# Design review: a nanobody against a DUF306 domain protein

The starting design was a nanobody set against a DUF306 domain-containing protein from Paracoccaceae, which it met mainly through CDR2 and the adjoining framework.

Target: MKRPLLACLILLAACQSDGPTLAQEWVLQAKGARPVTLDLREPGRAAGQAPCNRWFATVEGTLPAFRLSGIGATRMACPDLAAETAFLATLSRVTRAQVQEGMLVLEGPGGEMLQFLPKTP

Starting design: QVQLVESGGGSVQAGGSLRLSCAASGSISSIKAMAWFRQAPGKGREGVAVIEVAIKYADAVKGRFTISQDNAKNTLYLQMNSLKPEDTAMYYCAASKDPSLINFAELQPKIDYWGQGTQVTVSS

Predicted starting complex, target first:
């Protein structure tokens, strides 16, 4: 190896490999007719299925700070549009994220939460 | 009409865990939100957690309780960890066709269906 300090940093990074990571697909725990999803596998990007439409955004922040900017969606009409509006509005207010017991929790300043389970166990 | 049947209550020592279940049946497609409320002896009924597209918890349980659901089974859950004696109460499953998620005081009169409750007792 080149330097011992780099080896020590590598060892510290390896200690982060236990348990579920942020960079995976997630399914929202919510009332609704079809699954609502959040895909975080691509660094700096978020995308998924909202109640009616596909959605996408840019991810900003370092955990626990977490923000979604540039939120967009396709424009199909469907019966669940009110739930979609609420979901996207909640996403736009999220300021914190944490992974807790295998669950991803996004939290806004008003105490509202979006709770996700891994799409693939 | 909608029927809600709770289960999973019982006695546990402080620091323990319980999982409550609420099986929903009947014309459940009209339900837009489900919730857990609780009532301790001599007190009013209070909100614990509510789920629609977003979730809210009462401050007293946040970080300890987790609401979740299995839509395939039409079942609502409340995972209760780090239980305290002050969590002792009758726990009620609730469902609303047209909820208000501003706060639990505004949600409670919007509840259309209540279960009969399941007792949780936490001893020190």
């Amino acid at each position: 190896m080149k330097r011992p300090l780099l080896a020590c940093l590598i060892l510290l990074a390896a200690c982060q490999s236990d348990g579920p990571t942020l960079a995976q697909e997630w399914v929202l725990q919510a009332k609704g007719a079809r699954p609502v999803t959040l895909d975080l596998r691509e660094p700096g990007r978020a995308a998924g299925q909202a109640p009616c439409n596909r959605w996408f955004a840019t991810v900003e922040g370092t955990l626990p700070a977490f923000r979604l900017s540039g939120i967009g969606a396709t424009r199909m009409a469907c019966p669940d549009l009110a739930a979609e509006t609420a979901f996207l509005a909640t996403l736009s207010r999220v300021t914190r994220a944490q992974v807790q017991e295998g669950m991803l929790v996004l939290e806004g300043p008003g105490g509202e939460m979006l709770q996700f389970l891994p799409k693939t166990p | 009409q909608v029927q809600l049947v709770e289960s999973g209550g019982g006695s546990v020592q402080a620091g323990g865990s319980l999982r409550l279940s609420c099986a929903a049946s009947g014309s459940i497609s009209s339900i837009k939100a489900m919730a857990w409320f609780r009532q301790a002896p001599g007190k009013g009924r209070e909100g614990v957690a509510v789920i629609e597209v977003a979730i809210k918890y009462a401050d007293a349980v946040k970080g300890r309780f987790t609401i979740s659901q299995d839509n395939a089974k039409n079942t609502l859950y409340l995972q209760m960890n780090s239980l305290k004696p002050e969590d002792t109460a009758m726990y009620y499953c609730a469902a609303s066709k047209d909820p208000s998620l501003i706060n639990f005081a505004e949600l409670q009169p919007k509840i259309d269906y209540w279960g009969q409750g399941t007792q949780v007792t936490v001893s020190s």

The binder's E52 and I55 formed backbone-to-backbone hydrogen bonds with target K31 and M113, respectively. Between them, V53 rested on the target's helical A86 and F87, while Y57 lay against target M113 and hydrogen-bonded to target Q115. In the framework, K62 made a salt bridge with target E107.

Numbering is sequential rather than by an antibody scheme, and residues are the binder's unless marked as the target's. All structures and binding effects described here were computed, not measured. Each step was compared with the reference, the best design up to that point.

## Step 1: Y57W

Y57W was predicted to impair binding. Tryptophan still lay against target M113 but lost the hydrogen bond to target Q115, and framework packing on target M103 and M113 fell away. The larger ring apparently could not make up for the missing hydroxyl.

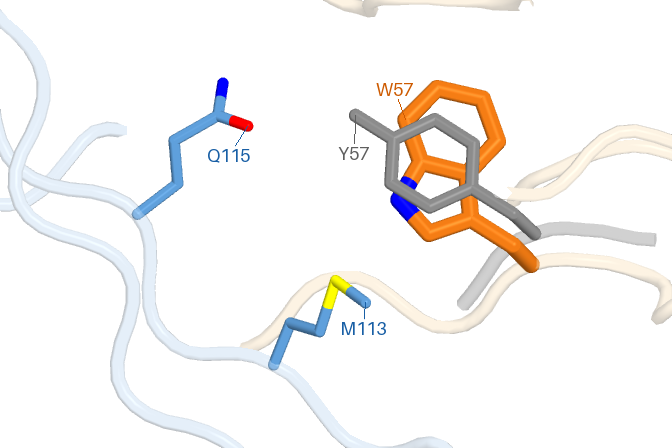
Y57W beside target M113 and Q115, with the old side chain gray, the new one orange and target residues blue. Dashes in these pictures mark polar contacts in a single prediction; the text goes by what most predictions agree on, which may be fewer bonds.

## Step 2: I31V+A33P+Y57S

I31V+A33P+Y57S was expected to give a much weaker binder. V31 gained a backbone hydrogen bond to target K31, but neither P33 nor S57 held a lasting contact, and I67 lost its bond to target Q115. Removing the ring was a plausible cause, though not an isolated one.

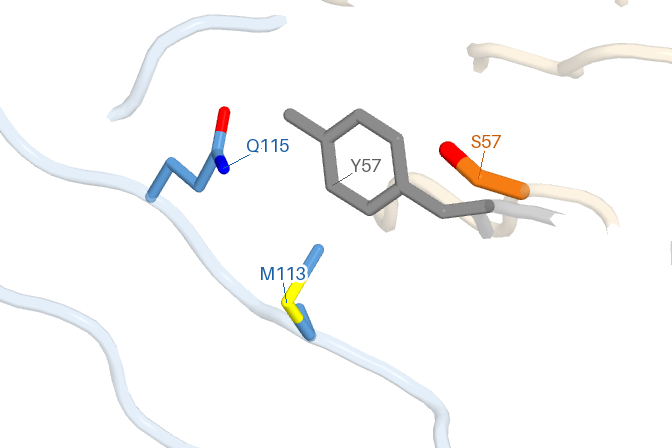
Y57S with target M113 and Q115.

## Step 3: K32Y+I55V+Y57T

Together, K32Y+I55V+Y57T were predicted to be very harmful. Y32 hydrogen-bonded to target D80 and V55 added packing on target M113, but T57 kept none of tyrosine's contacts. I51 and E52 also let go of the target's Q29–K31 loop, suggesting that CDR2 had loosened more widely.

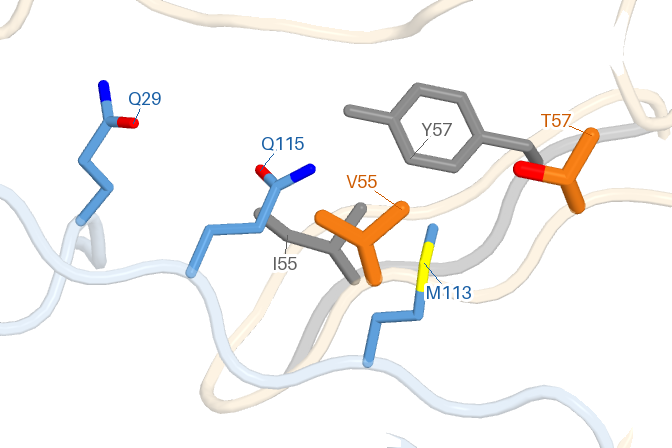
I55V+Y57T with target Q29, M113 and Q115.

## Step 4: E52L+V53P+A54W

Predicted binding fell sharply with E52L+V53P+A54W. The binder could not be placed reliably, so its new contacts were unknown. Proline may have distorted the backbone beside the bond to target K31, or tryptophan may have lacked room.

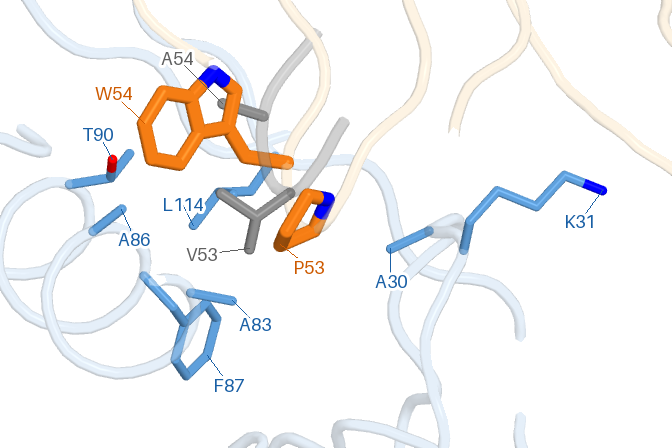
V53P+A54W near target K31, F87, T90 and L114.

## Step 5: I51K+V53G+A54G

I51K+V53G+A54G was predicted to impair binding severely, and no dependable pose emerged. I51 had rested on target Q29 and A30, and V53 on the target helix. Substituting a charge and flexible glycines probably cost both hydrophobic contact and loop rigidity.

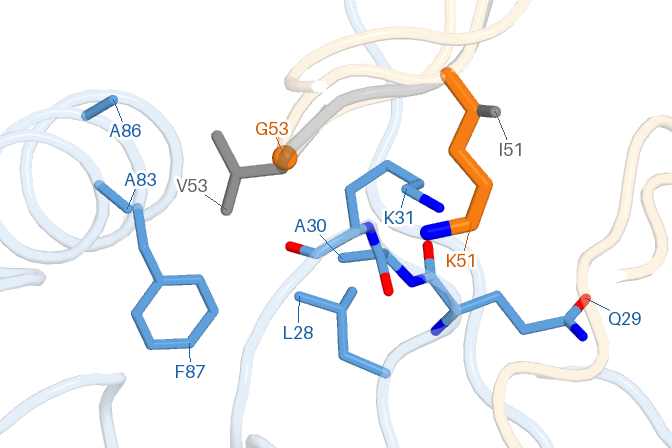
I51K+V53G laid onto the earlier design's pose, near target Q29, A30, A86 and F87.

## Step 6: A33I

A33I was predicted to be harmless but no help, and the starting design remained the reference. Alanine had only grazed target K31, and isoleucine found no stable partner. Some contacts shifted elsewhere, but position 33 itself seemed peripheral.

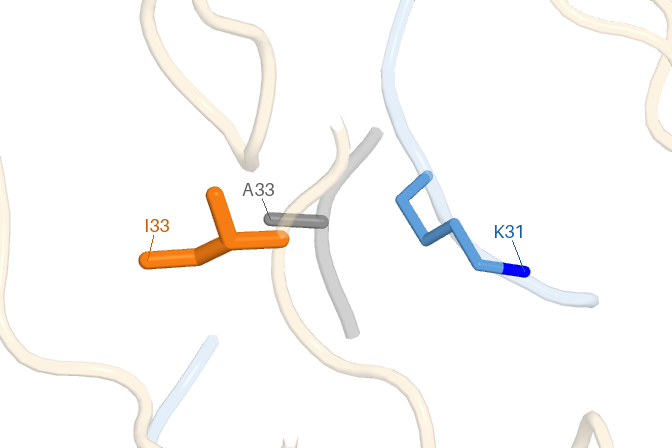
A33I beside target K31.

## Step 7: I55V

I55V was predicted to improve binding and was carried forward as the new reference. Valine kept the backbone bond to target M113 and the packing on target Q115, and now packed against target M113 too. I31 also gained contact with target K31. The shorter, still β-branched side chain seemed to fit this strand more snugly.

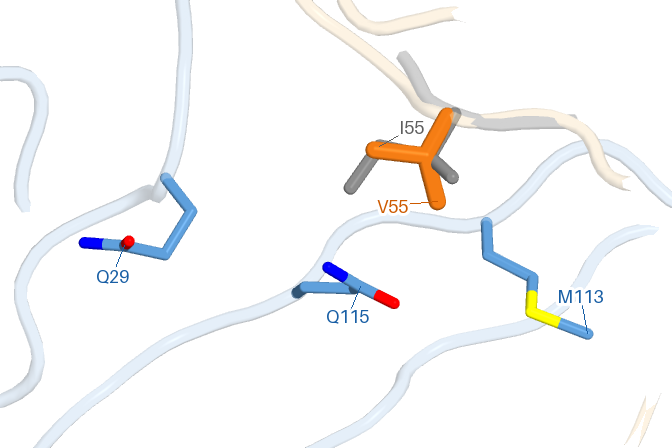
I55V with target Q29, M113 and Q115.

## Step 8: E52L+V53T+Y57F

A weaker binder was expected from E52L+V53T+Y57F. L52 preserved the backbone bond to target K31, while T53 brought a hydroxyl to the target's nonpolar A83 and F87. F57 stayed on target M113 but could not hydrogen-bond to target Q115. Either the added or the removed hydroxyl could have contributed.

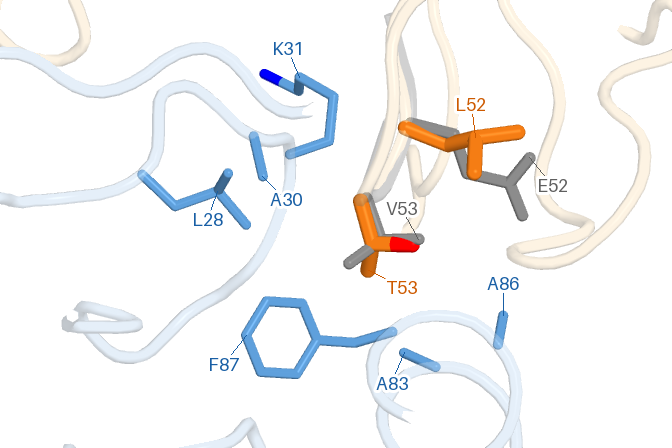
E52L+V53T near target K31, A83, A86 and F87.

## Step 9: A54G+V55F+Y57E

A54G+V55F+Y57E was predicted to be highly harmful, and the complex could not be modelled with confidence. V55 and Y57 had both engaged target M113 and Q115, so bulk at one position and charge at the other may have disrupted that patch.

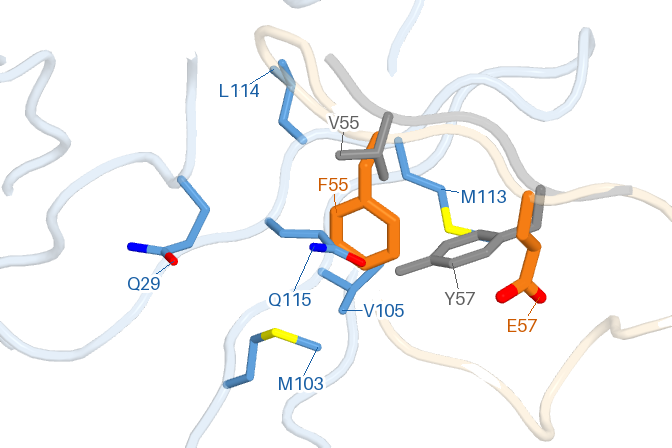
V55F+Y57E laid onto the earlier design's pose, near target M103, M113 and Q115.

## Step 10: E52D+V53L+A54S

With E52D+V53L+A54S, the design was expected to bind far more weakly. D52 kept its backbone bond, S54 hydrogen-bonded to target E112, and L53 left target A86 and F87 for target L28, P51 and A83. K62 and T66 lost their packing. The new contacts apparently did not replace those surrendered.

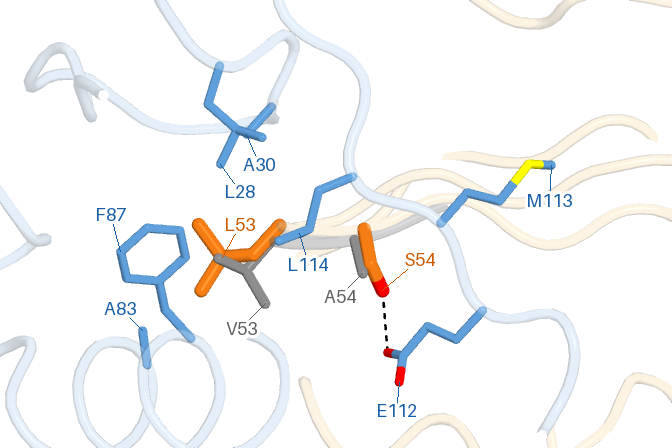
V53L+A54S near target L28, A83, F87 and E112.

## Step 11: Y57E

Y57E alone was predicted to impair binding greatly. Glutamate merely brushed target M113 and made no bond to target Q115, while E52 lost its backbone bond to target K31. A carboxylate is a poor partner for methionine, and the ring had probably helped seat the whole loop.

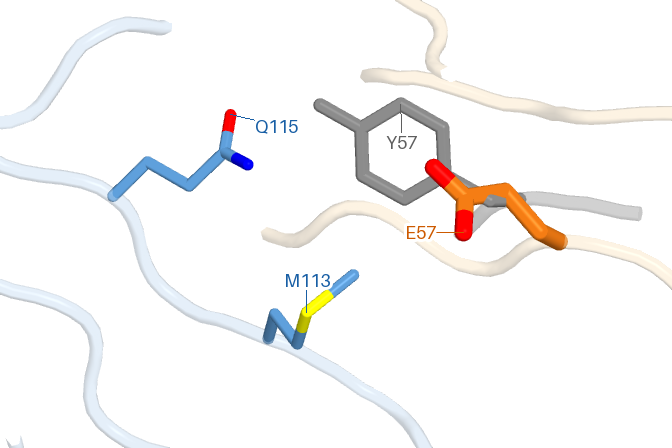
Y57E with target M113 and Q115.

## Step 12: I28S+V53I+P109R

I28S+V53I+P109R was predicted to be helpful, and all three edits entered the reference. I53 reached target L28 while holding target F87, which leucine had abandoned. Positions 28 and 109 had no persistent target contact before or after. Better hydrophobic filling at 53 was a likely explanation, although V53I was not tested alone.

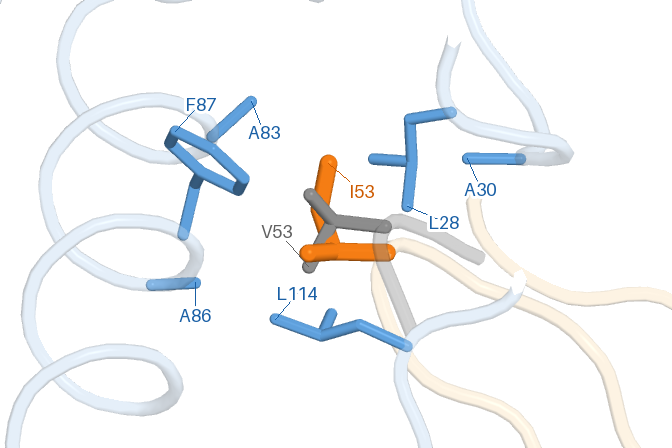
V53I among target L28, A86, F87 and L114.

## Step 13: K32P+A105G+E106R

A stronger binder was expected from K32P+A105G+E106R, which became the reference. P32, like the lysine before it, only skimmed target K31, and neither CDR3 position engaged the target steadily. I31 and N71 even lost some packing. The contacts did not explain this gain.

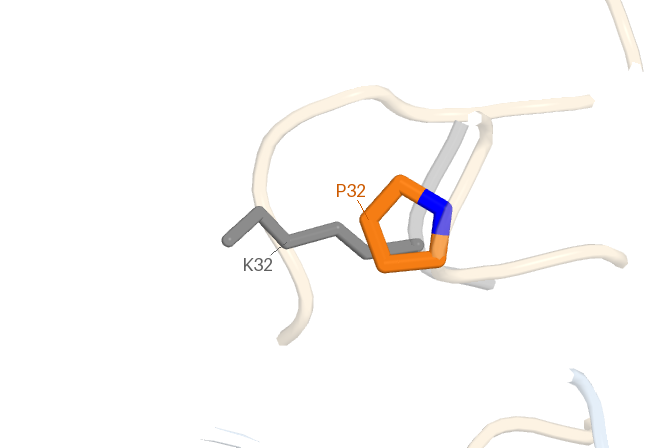
K32P, with no target residue close enough to be drawn.

## Step 14: S28V+I53V+V55I

S28V+I53V+V55I was predicted to be harmful. Restoring the original CDR2 residues removed the packing of position 53 on target L28 and of position 55 on target M113, while V28 stayed out of the interface. This supported the earlier readings without separating the edits.

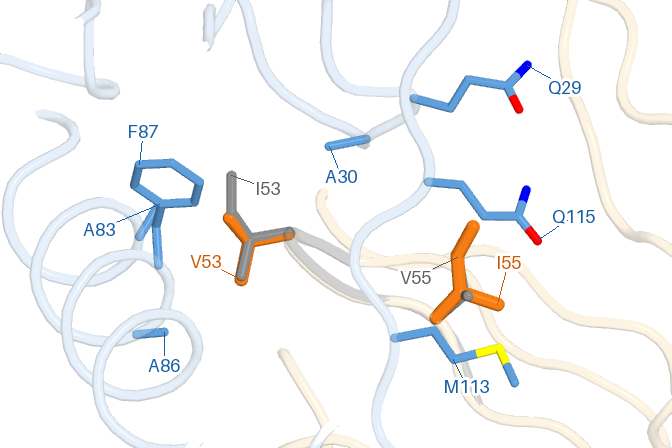
I53V+V55I near target A86, F87, M113 and Q115.

## Step 15: I53Q+V55W+K56Q

The prediction for I53Q+V55W+K56Q was a far weaker binder, with no trustworthy pose. K56 had scarcely met the target, so the likelier causes were a polar amide facing target L28 and F87 and a bulky indole where valine had fitted.

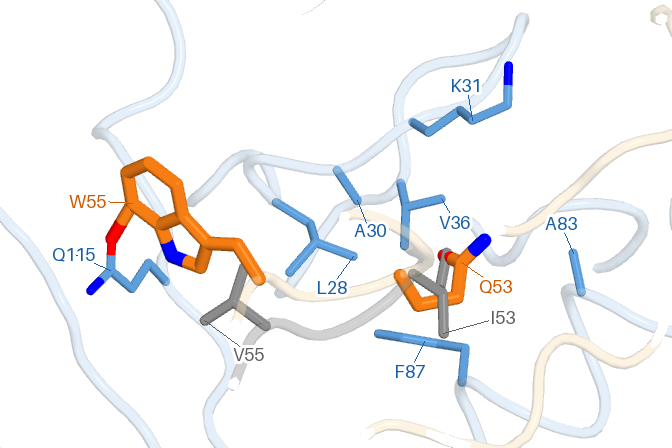
I53Q+V55W near target L28, F87 and Q115.

## Step 16: V55L

V55L was predicted to impair binding severely. Leucine retained valine's contacts with target M113 and Q115, yet Y57 lost its hydrogen bond to target Q115, as did N71 to target G32. Unlike valine and isoleucine, leucine branches farther from the backbone, and that shape may have displaced its neighbors.

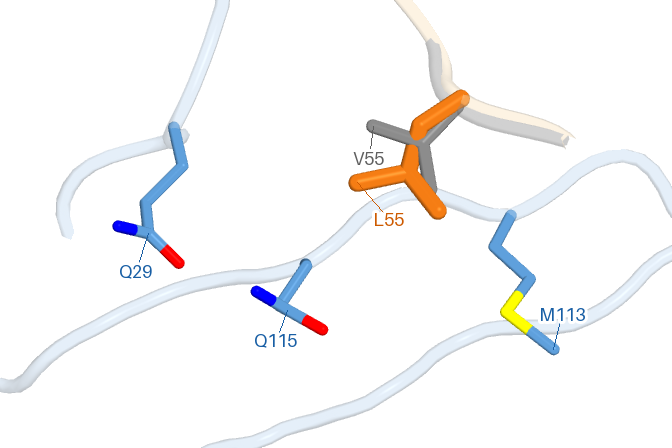
V55L with target Q29, M113 and Q115.

## Step 17: E52L+I53T+V55Y

E52L+I53T+V55Y was predicted to be very harmful and left the binder's placement uncertain. L52 and T53 had allowed a defined pose in step 8, casting suspicion on tyrosine crowding the target strand, though the backgrounds differed.

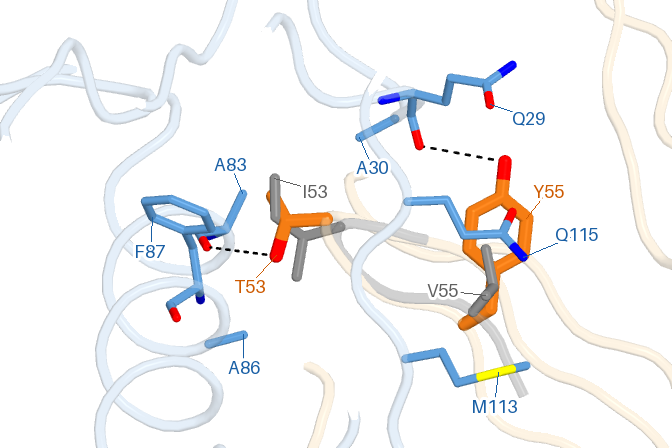
I53T+V55Y near target A86, F87, M113 and Q115.

## Step 18: E52W+I53W+V55F

Much weaker binding was expected from E52W+I53W+V55F, and no convincing pose was found. The large rings probably kept CDR2 too far out for its former backbone bonds to target K31 and M113.

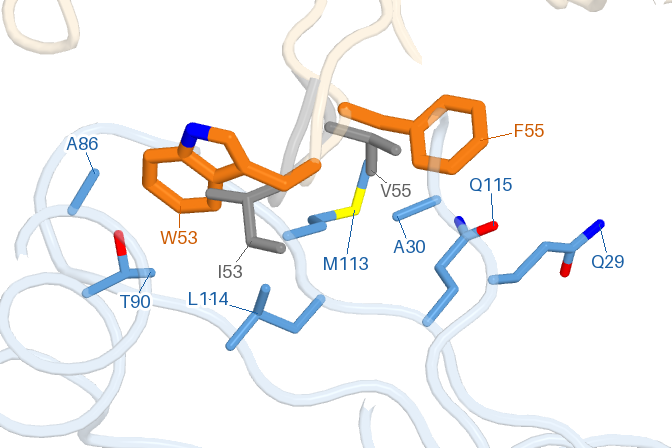
I53W+V55F near target A86, T90, M113 and Q115.

## The final design

The best design came from step 13 and carried I28S+K32P+V53I+I55V+A105G+E106R+P109R. It was expected to be a far stronger binder than the start, and its interface was modelled with confidence.

Final design: QVQLVESGGGSVQAGGSLRLSCAASGSSSSIPAMAWFRQAPGKGREGVAVIEIAVKYADAVKGRFTISQDNAKNTLYLQMNSLKPEDTAMYYCAASKDPSLINFGRLQRKIDYWGQGTQVTVSS

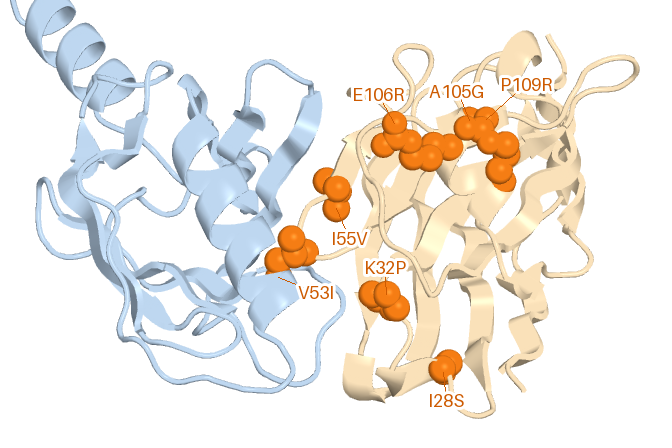
The final complex, with the target pale blue, the binder pale orange and side chains that differ from the start as orange spheres.

## What this target wants

The predictions favored a compact CDR2 whose backbone bonded to target K31 through position 52 and to target M113 through position 55. The framework supported it, with K62 paired to target E107, I67 bonded to target Q115 and N71 to the backbone of target A30 and G32.

Position 53 did best with a β-branched hydrophobe, apparently isoleucine, spanning target L28, A86 and F87. Position 55 preferred valine over isoleucine, and strongly over leucine. Position 57 called for tyrosine, with a ring for target M113 and a hydroxyl for target Q115.

The predictions argued against replacing Y57, against aromatics at 55, and against polar residues, glycine, proline, leucine or tryptophan at 53, although the last two warnings rested on combined edits. E52 and A54 were changed only in combinations predicted to bind worse, so keeping them was the cautious choice.